Designing a minibinder against a DUF4440 domain-containing protein from Acidimicrobiales

The site on this Acidimicrobiales DUF4440 domain-containing protein posed a problem of mixed chemistry. Charged side chains, glutamines and exposed backbone lay among nonpolar groups, so a binder had to cover greasy surface without stranding polar atoms. The structures and effects described here all came from computer prediction, and none was confirmed by experiment.

Target sequence: MTSNGRASGIRRGYRRAVWCRMGSMDELKDALLALETAGWDALKEGTGRRFYAQVLTDDAVMLLPQVGLLTHDKALDGMDGQPWSWFQIRNPQALALGDDAAVLTYRVQARRDFQPEYQALIASTYVRRDGEWRLALHQQTPM

Starting binder: GEPFDERDYAERFDRIAASLSREDAFIAMSRLARELPPDLTRPEGRALYAIASRVYQEHFGGDASDAFPLVQ

Co-folded model of the target and the binder:
Amino acid sequence: MTSNGRASGIRRGYRRAVWCRMGSMDELKDALLALETAGWDALKEGTGRRFYAQVLTDDAVMLLPQVGLLTHDKALDGMDGQPWSWFQIRNPQALALGDDAAVLTYRVQARRDFQPEYQALIASTYVRRDGEWRLALHQQTPM
Amino acid sequence: GEPFDERDYAERFDRIAASLSREDAFIAMSRLARELPPDLTRPEGRALYAIASRVYQEHFGGDASDAFPLVQ
Repeated sequence: MTSNGRASGIRRGYRRAVWCRMGSMDELKDALLALETAGWDALKEGTGRRFYAQVLTDDAVMLLPQVGLLTHDKALDGMDGQPWSWFQIRNPQALALGDDAAVLTYRVQARRDFQPEYQALIASTYVRRDGEWRLALHQQTPM
Repeated sequence: GEPFDERDYAERFDRIAASLSREDAFIAMSRLARELPPDLTRPEGRALYAIASRVYQEHFGGDASDAFPLVQ
């Protein structure tokens, strides 16, 4: 610990890093939740393709009920469907897999106009690339 | 404009579903449905959605209303 903290390269951010680390799992959860929520907002607004083109890793996959496995380009093509009119994310939790990988899990309730409410358990696996969280795997388990 | 032709769309959806994998059919059927602006407040839009969902379900099974509408 002390050898790490004494490196001159991290002197200027030391106190800030310590404060950020005091609630690191909550900070991780909040960061991933914000990104996940922005994605659902994009799916409501019809801008999902633009949003996920920036957020997906090149080798990302989505495992979606009734559809199957969609690779990067097919996942983006699938964003052209009917927008969600409403969603609610419940019980989000973050599971760190290391410094640069984490899973966000949650329950979603969502609805498109003239359709029954959809509910699912979600797992979204994010990896950090060049300082940015990117979505590598998204899986939905319908309830 | 031209009248909405339910039989033509049903045949076109059916050809897509019969010739493609589940994933590719989902994408292609979603794109075909966008030839009509999706206006589910109108009978044509609801009919298009119902046709796509029925055709998809007949070929691939499952409840087409669960996660993704087959029509945009």

Each mutant was compared with the parent sequence, meaning the best design up to that point. Residues belong to the binder unless marked as the target's.

1. R22K, I27N and F68D together were predicted to weaken binding. In helix 2, R22 had hydrogen-bonded to the backbone of target Q66, and I27 had rested against target K74 and D77. Loop residue F68 had no consistent partner. The mutant could not be placed reliably, so no single substitution could be blamed.

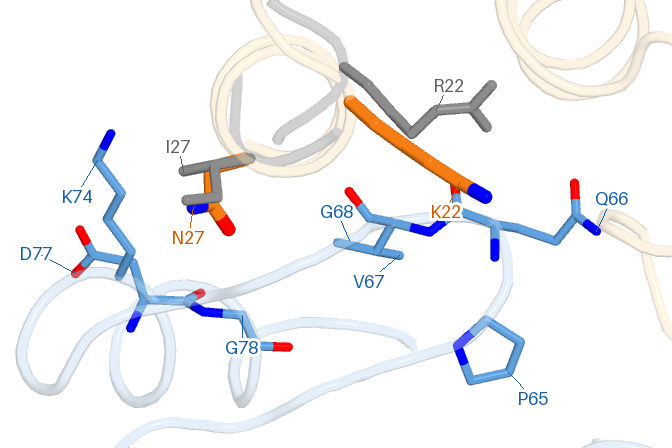
I27N and R22K overlaid on the parent's pose near target Q66, K74 and D77, with old side chains gray, new ones orange and target residues blue. In every panel, a dashed line is a polar contact in that particular model; the discussion ignores those that don't recur across predictions.

2. The combination of D24F, D66M and A67M was expected to hurt. D24 in helix 2 had formed a salt bridge with target K74, while the two loop residues made little or no contact. Phenylalanine cannot pair with a charge, a plausible cost, but the model gave no dependable complex to check.

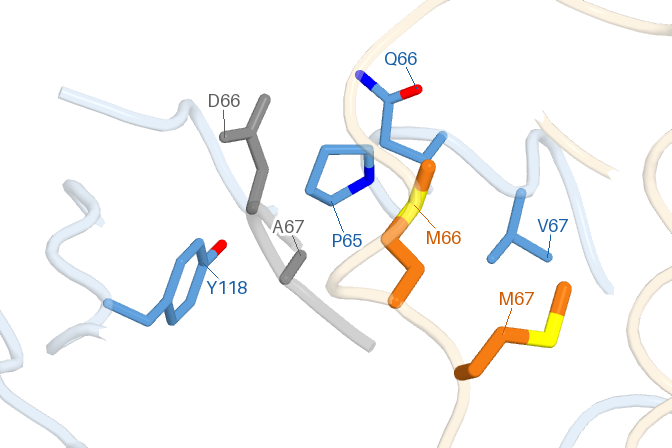
A67M and D66M overlaid on the parent's pose near target P65, Q66, V67 and Y118.

3. A67S left predicted binding about the same. The loop alanine had no steady contact, and serine only grazed target Q66, although the pose shifted. The starting design remained the parent.

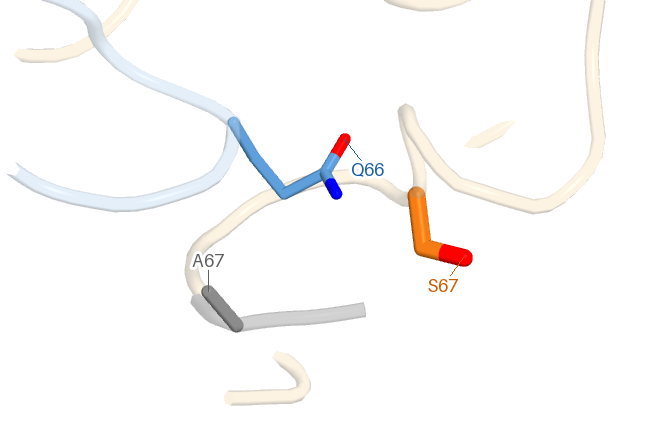
A67S beside target Q66, with the old binder laid onto the new pose.

4. With R31F and L40E, the binder was predicted to bind more weakly. R31 in helix 2 had paired with target D77, despite the like charge of target R49 nearby, and loop residue L40 had leaned on target F114. Trading a charge for a ring and a greasy group for an acid may have spoiled both contacts, though the resulting pose was uncertain.

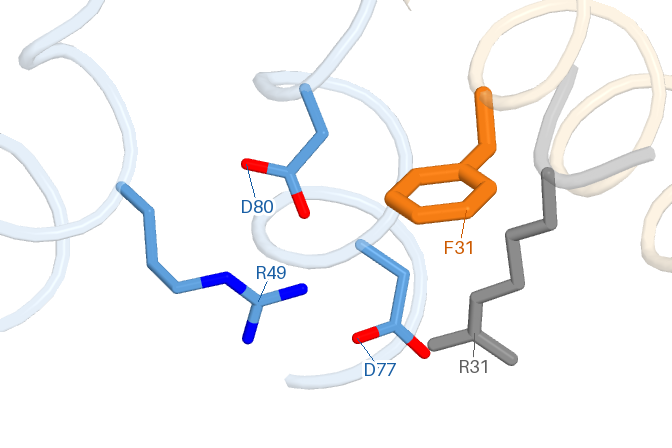
R31F with target R49, D77 and D80.

5. I27Q plus D66E was expected to hurt. Glutamine put an amide where isoleucine had packed against target K74 and D77, and glutamate lengthened a loop acid that hardly reached target Q66. Without a trustworthy pose, the cause stayed open.

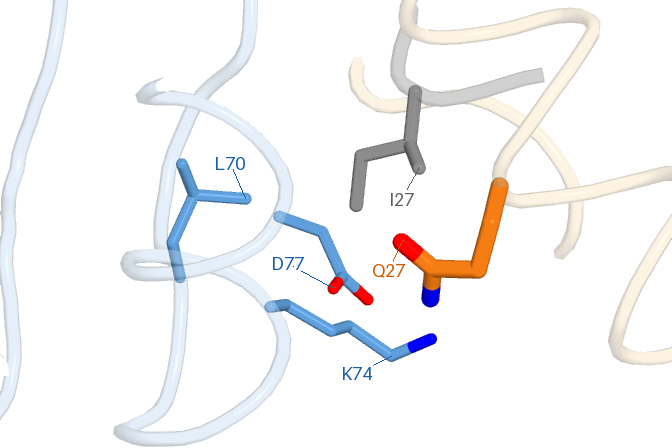
I27Q with target L70, K74 and D77.

6. Y56F was predicted to bind more tightly and became the parent sequence. The helix 3 tyrosine had packed against target Q66 and hydrogen-bonded to its backbone, and phenylalanine kept only the packing. Perhaps that bond did not repay the cost of taking the hydroxyl out of water.

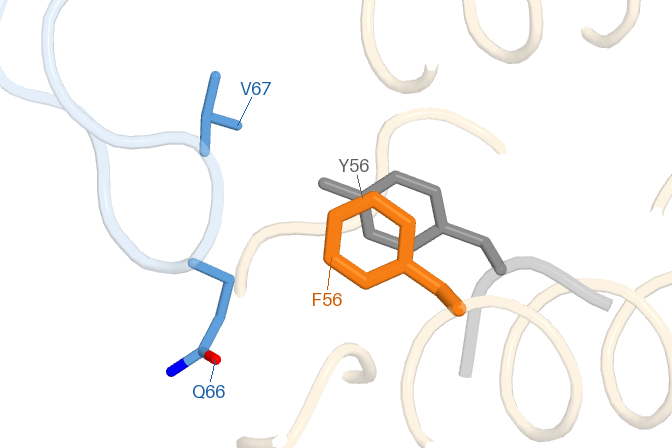
Y56F with target Q66 and V67.

7. Weaker binding was predicted for P69G. The loop proline had only brushed target R112, and glycine made similarly faint contacts. Elsewhere some packing appeared, but P38, D39 and L40 lost their hold on target F114 and Q115. The more flexible loop may have unsettled this pose.

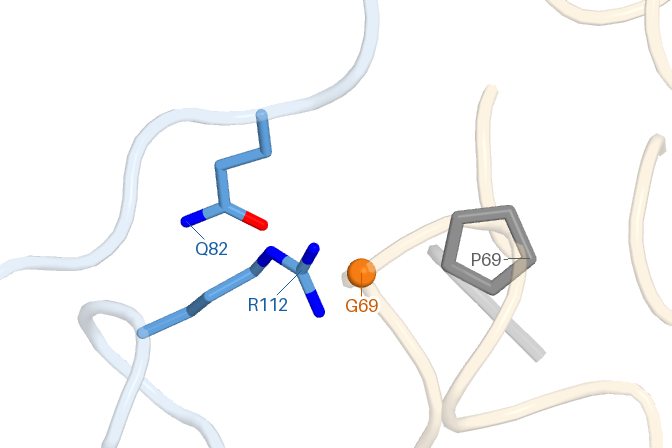
P69G with target Q82 and R112.

8. E23M, R31M and D39V were expected to hurt badly. These helix 2 positions had respectively touched target L70, formed salt bridges with target D77 and D80, and packed on target F114. Three charges went at once and no credible complex emerged, leaving the lost salt bridges as just one suspect.

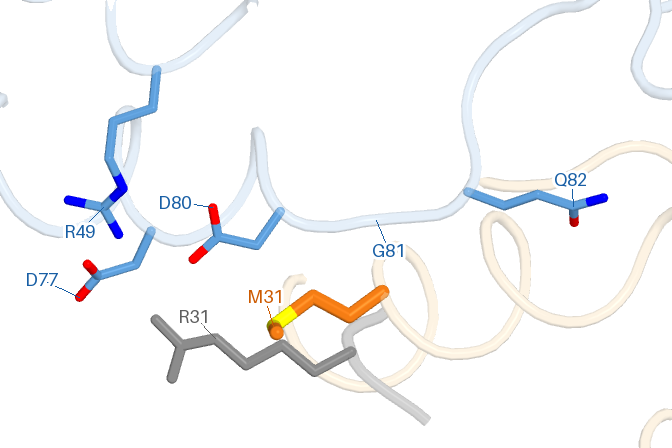
R31M overlaid on the parent's pose near target R49, D77 and D80.

9. D63Y was expected to make little difference, and it was not kept. The loop aspartate had bonded to target Q66 through its backbone, whereas tyrosine packed against that residue. One contact apparently offset the other.

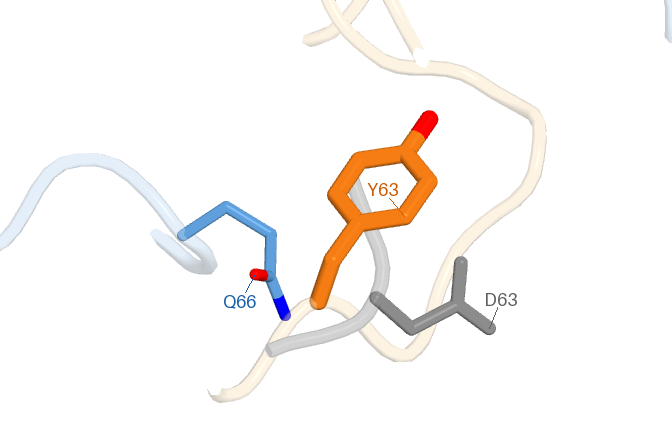
D63Y with target Q66.

10. D66H, L70S and Q72P were expected to help, and all three were carried forward. The old residues of this C-terminal loop had offered only faint contacts and a backbone hydrogen bond from Q72 to target R112. In a shifted pose, H66 packed on target P65, Q66 and Y118, S70 hydrogen-bonded to target Q82 and R112, and P72 lay against target W84, Y118 and Q140. The tail seemed to have become an anchor, though the credit could not be divided.

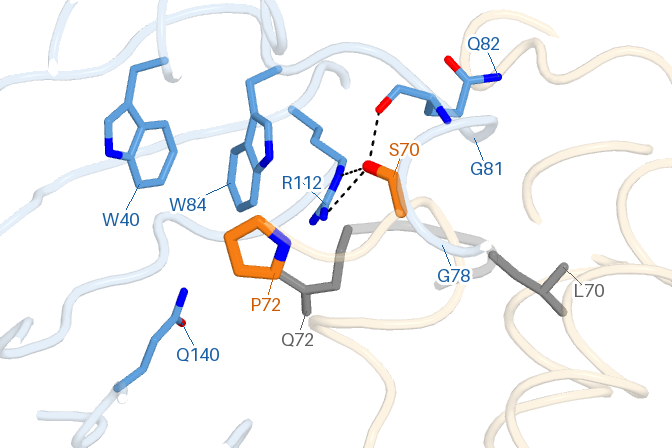
Q72P and L70S near target Q82, W84, R112 and Q140, with the old binder laid onto the new pose.

11. R42D with P69G was predicted to bind far more tightly, making this the new parent sequence. In helix 3, D42 just reached target F114, where arginine had made no steady contact. G69 gave up proline's backbone bond to target Q82 and its packing on target R112, while R31 regained a salt bridge with target D80. These changes hardly explained so large a gain. P69G alone had been unfavorable earlier, so the rearranged tail or the accompanying R42D presumably mattered.

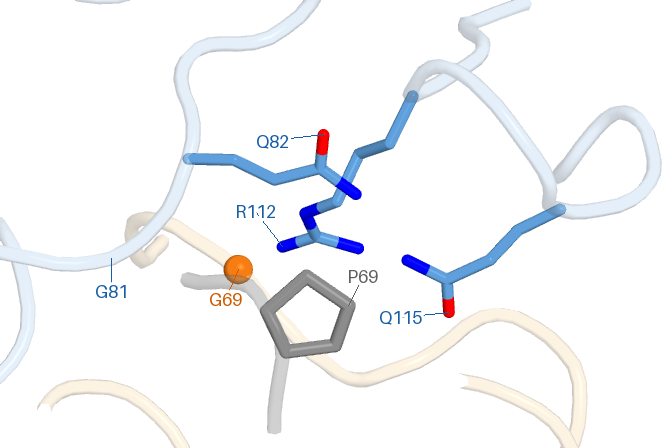
P69G with target G81, Q82, R112 and Q115.

12. The prediction for R31K, F56Y and V71L was weaker binding. Lysine lost both of arginine's salt bridges, to target D77 and D80, yet stayed near target R49. In the tail, leucine kept valine's contacts with target L64 and G78 but lost target L70 and A75. Y56 restored the backbone bond to target Q66 that had earlier proved dispensable. Any of the three could have contributed.

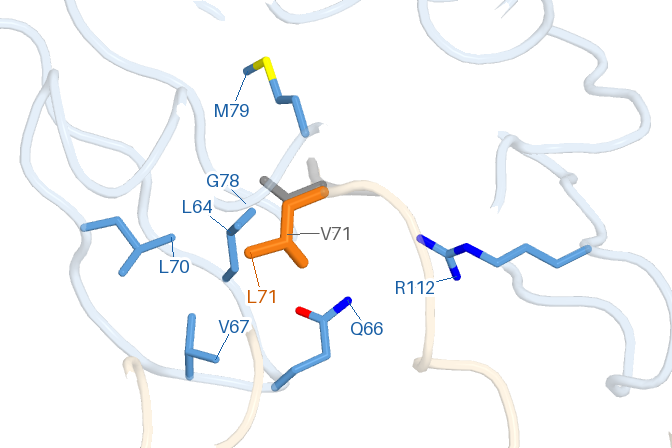
V71L with target L64, V67, L70 and G78.

13. A large loss of predicted binding came with I27F, R31T and S70D. S70 had sat against target M79, with its backbone bonded to target Q82, W84 and R112. An acid might fit poorly in such close quarters, but the mutant also changed the packing residue at 27 and removed the arginine that paired with target D77 and D80. Its placement was too uncertain to separate these effects.

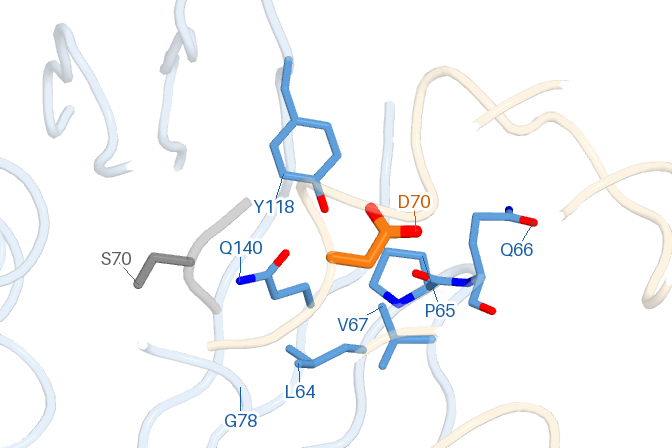
S70D overlaid on the parent's pose near target L64, Q66, G78 and Y118.

14. On its own, P37E was expected to hurt. Glutamate in helix 2 reached target F114, which proline had not steadily contacted, and D42 packed there too. However, A67 lost its backbone bond to target Q115 and V71 left target A75, which may have outweighed the gains.

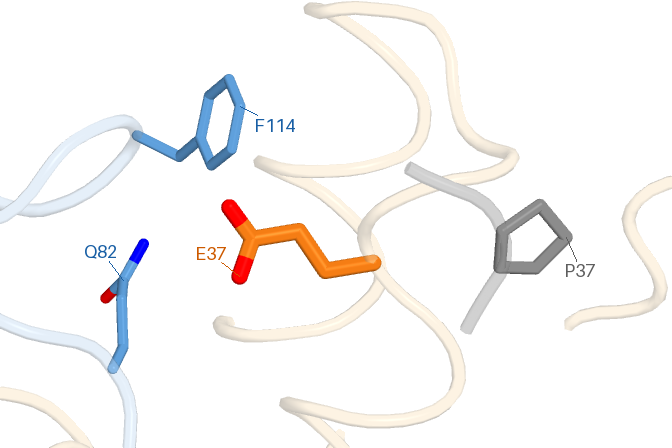
P37E near target Q82 and F114, with the old binder laid onto the new pose.

15. P37E combined with G45A and A67V was predicted to tighten binding, and all three entered the parent sequence. E37 again met target F114, and A45 in helix 3 packed on that ring where glycine had only skimmed it. V67 packed against target Q66 and kept the backbone bond to target Q115, though not the one to target R112. Y49 gained a hydrogen bond to target Q82. Given the previous mutant, the benefit probably depended on one or both of the small nonpolar additions.

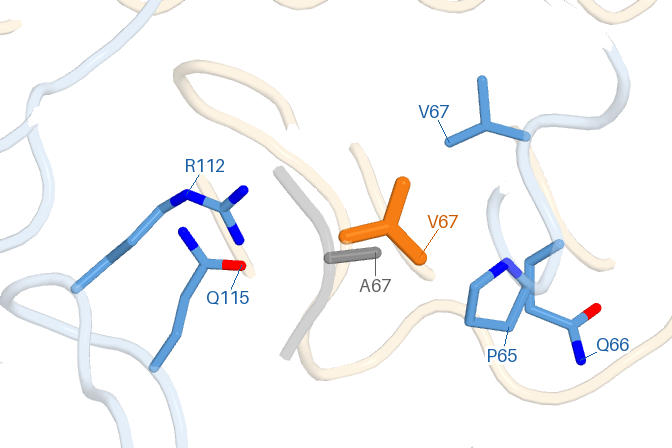
A67V with target Q66, R112 and Q115.

16. Y49S with V71F was predicted to bind much more weakly. Y49 in helix 3 had spanned target Q82, F114 and Q115, but serine managed only a hydrogen bond to target Q115. F71 exchanged valine's contacts with target L70 and A75 for target V67, W84 and Q140, and both V67 and P72 of the binder lost backbone bonds. The bulky ring may have displaced the tail.

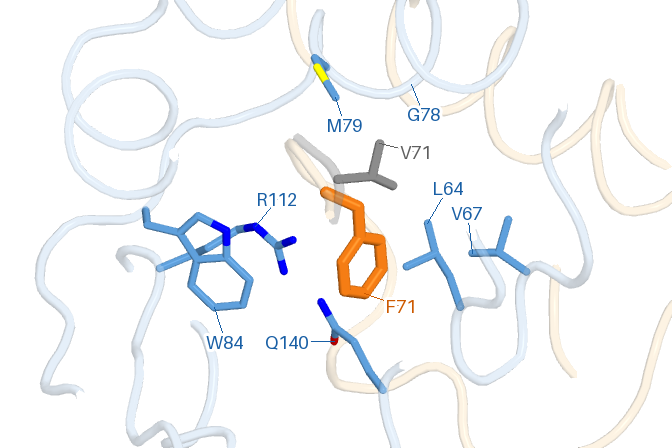
V71F with target L64, V67, G78, W84 and Q140.

17. Y49V was expected to hurt. Valine still touched target Q115 but lost the hydrogen bond to target Q82 and the packing on target Q82 and F114, and E37 also left target F114. As with serine, the side chain was probably too short to span these residues.

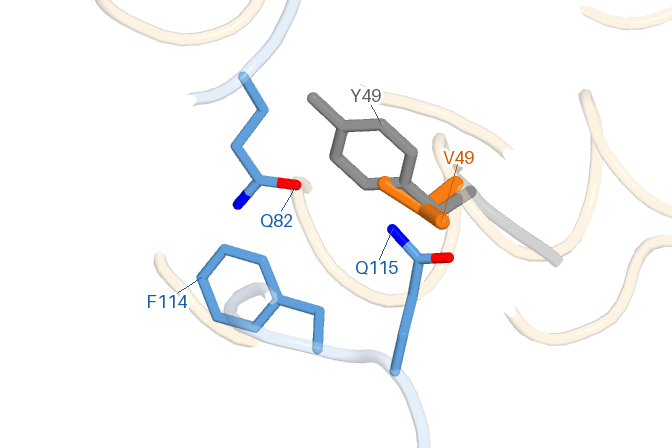
Y49V with target Q82, F114 and Q115.

18. For F68Y, the model predicted weaker binding. This loop position kept its backbone bond to target Q115, and the added hydroxyl found no target partner. Meanwhile Y49 lost its bond to target Q82 and V67 lost its bond to target Q115, suggesting a disturbance of the neighboring network.

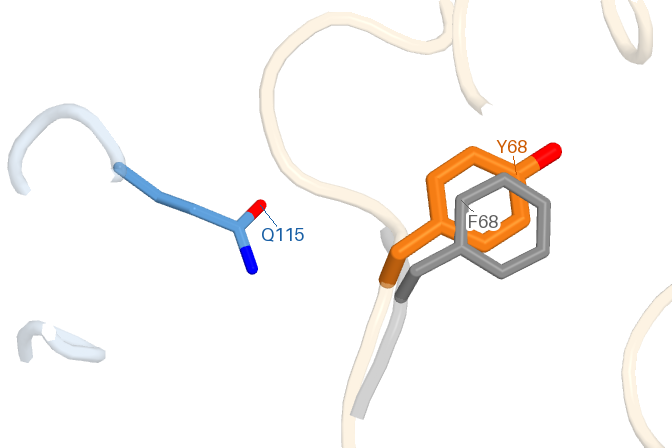
F68Y with target Q115.

The best design overall was mutant 15, which was predicted to bind far more tightly than the starting binder, with a confidently modelled interface. It carried P37E, R42D, G45A, Y56F, D66H, A67V, P69G, L70S and Q72P.

Final binder: GEPFDERDYAERFDRIAASLSREDAFIAMSRLARELEPDLTDPEARALYAIASRVFQEHFGGDASHVFGSVP

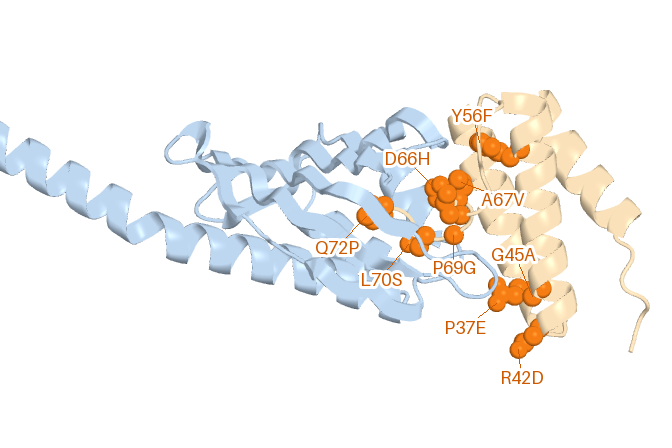
The whole final complex, with the target pale blue, the binder pale orange and side chains that differ from the start shown as orange spheres.

The predictions favored a binder that held this target in three places. Along helix 2, R22 and E23 bonded to the target backbone, I27 supplied aliphatic packing, D24 paired with target K74, and R31 bridged target D77 and D80. Around target F114, E37, D42 and a small A45 packed on the ring, while position 49 favored a long aromatic whose hydroxyl could reach target Q82. The tail bonded through its backbone to target G78, Q82, W84, R112 and Q115. It did best with histidine at 66 against target Y118 and compact residues at 67 and 69 to 72, including valine against target L64, L70 and A75.

The predictions argued against adding hydroxyls to F56 or F68 and against shortening Y49. Replacing I27 or R31 and enlarging V71 also looked unfavorable, although those were only tried alongside other substitutions. P69G and P37E were each predicted to hurt alone yet belonged to favorable combinations, so their value appeared to depend on the rest of the sequence.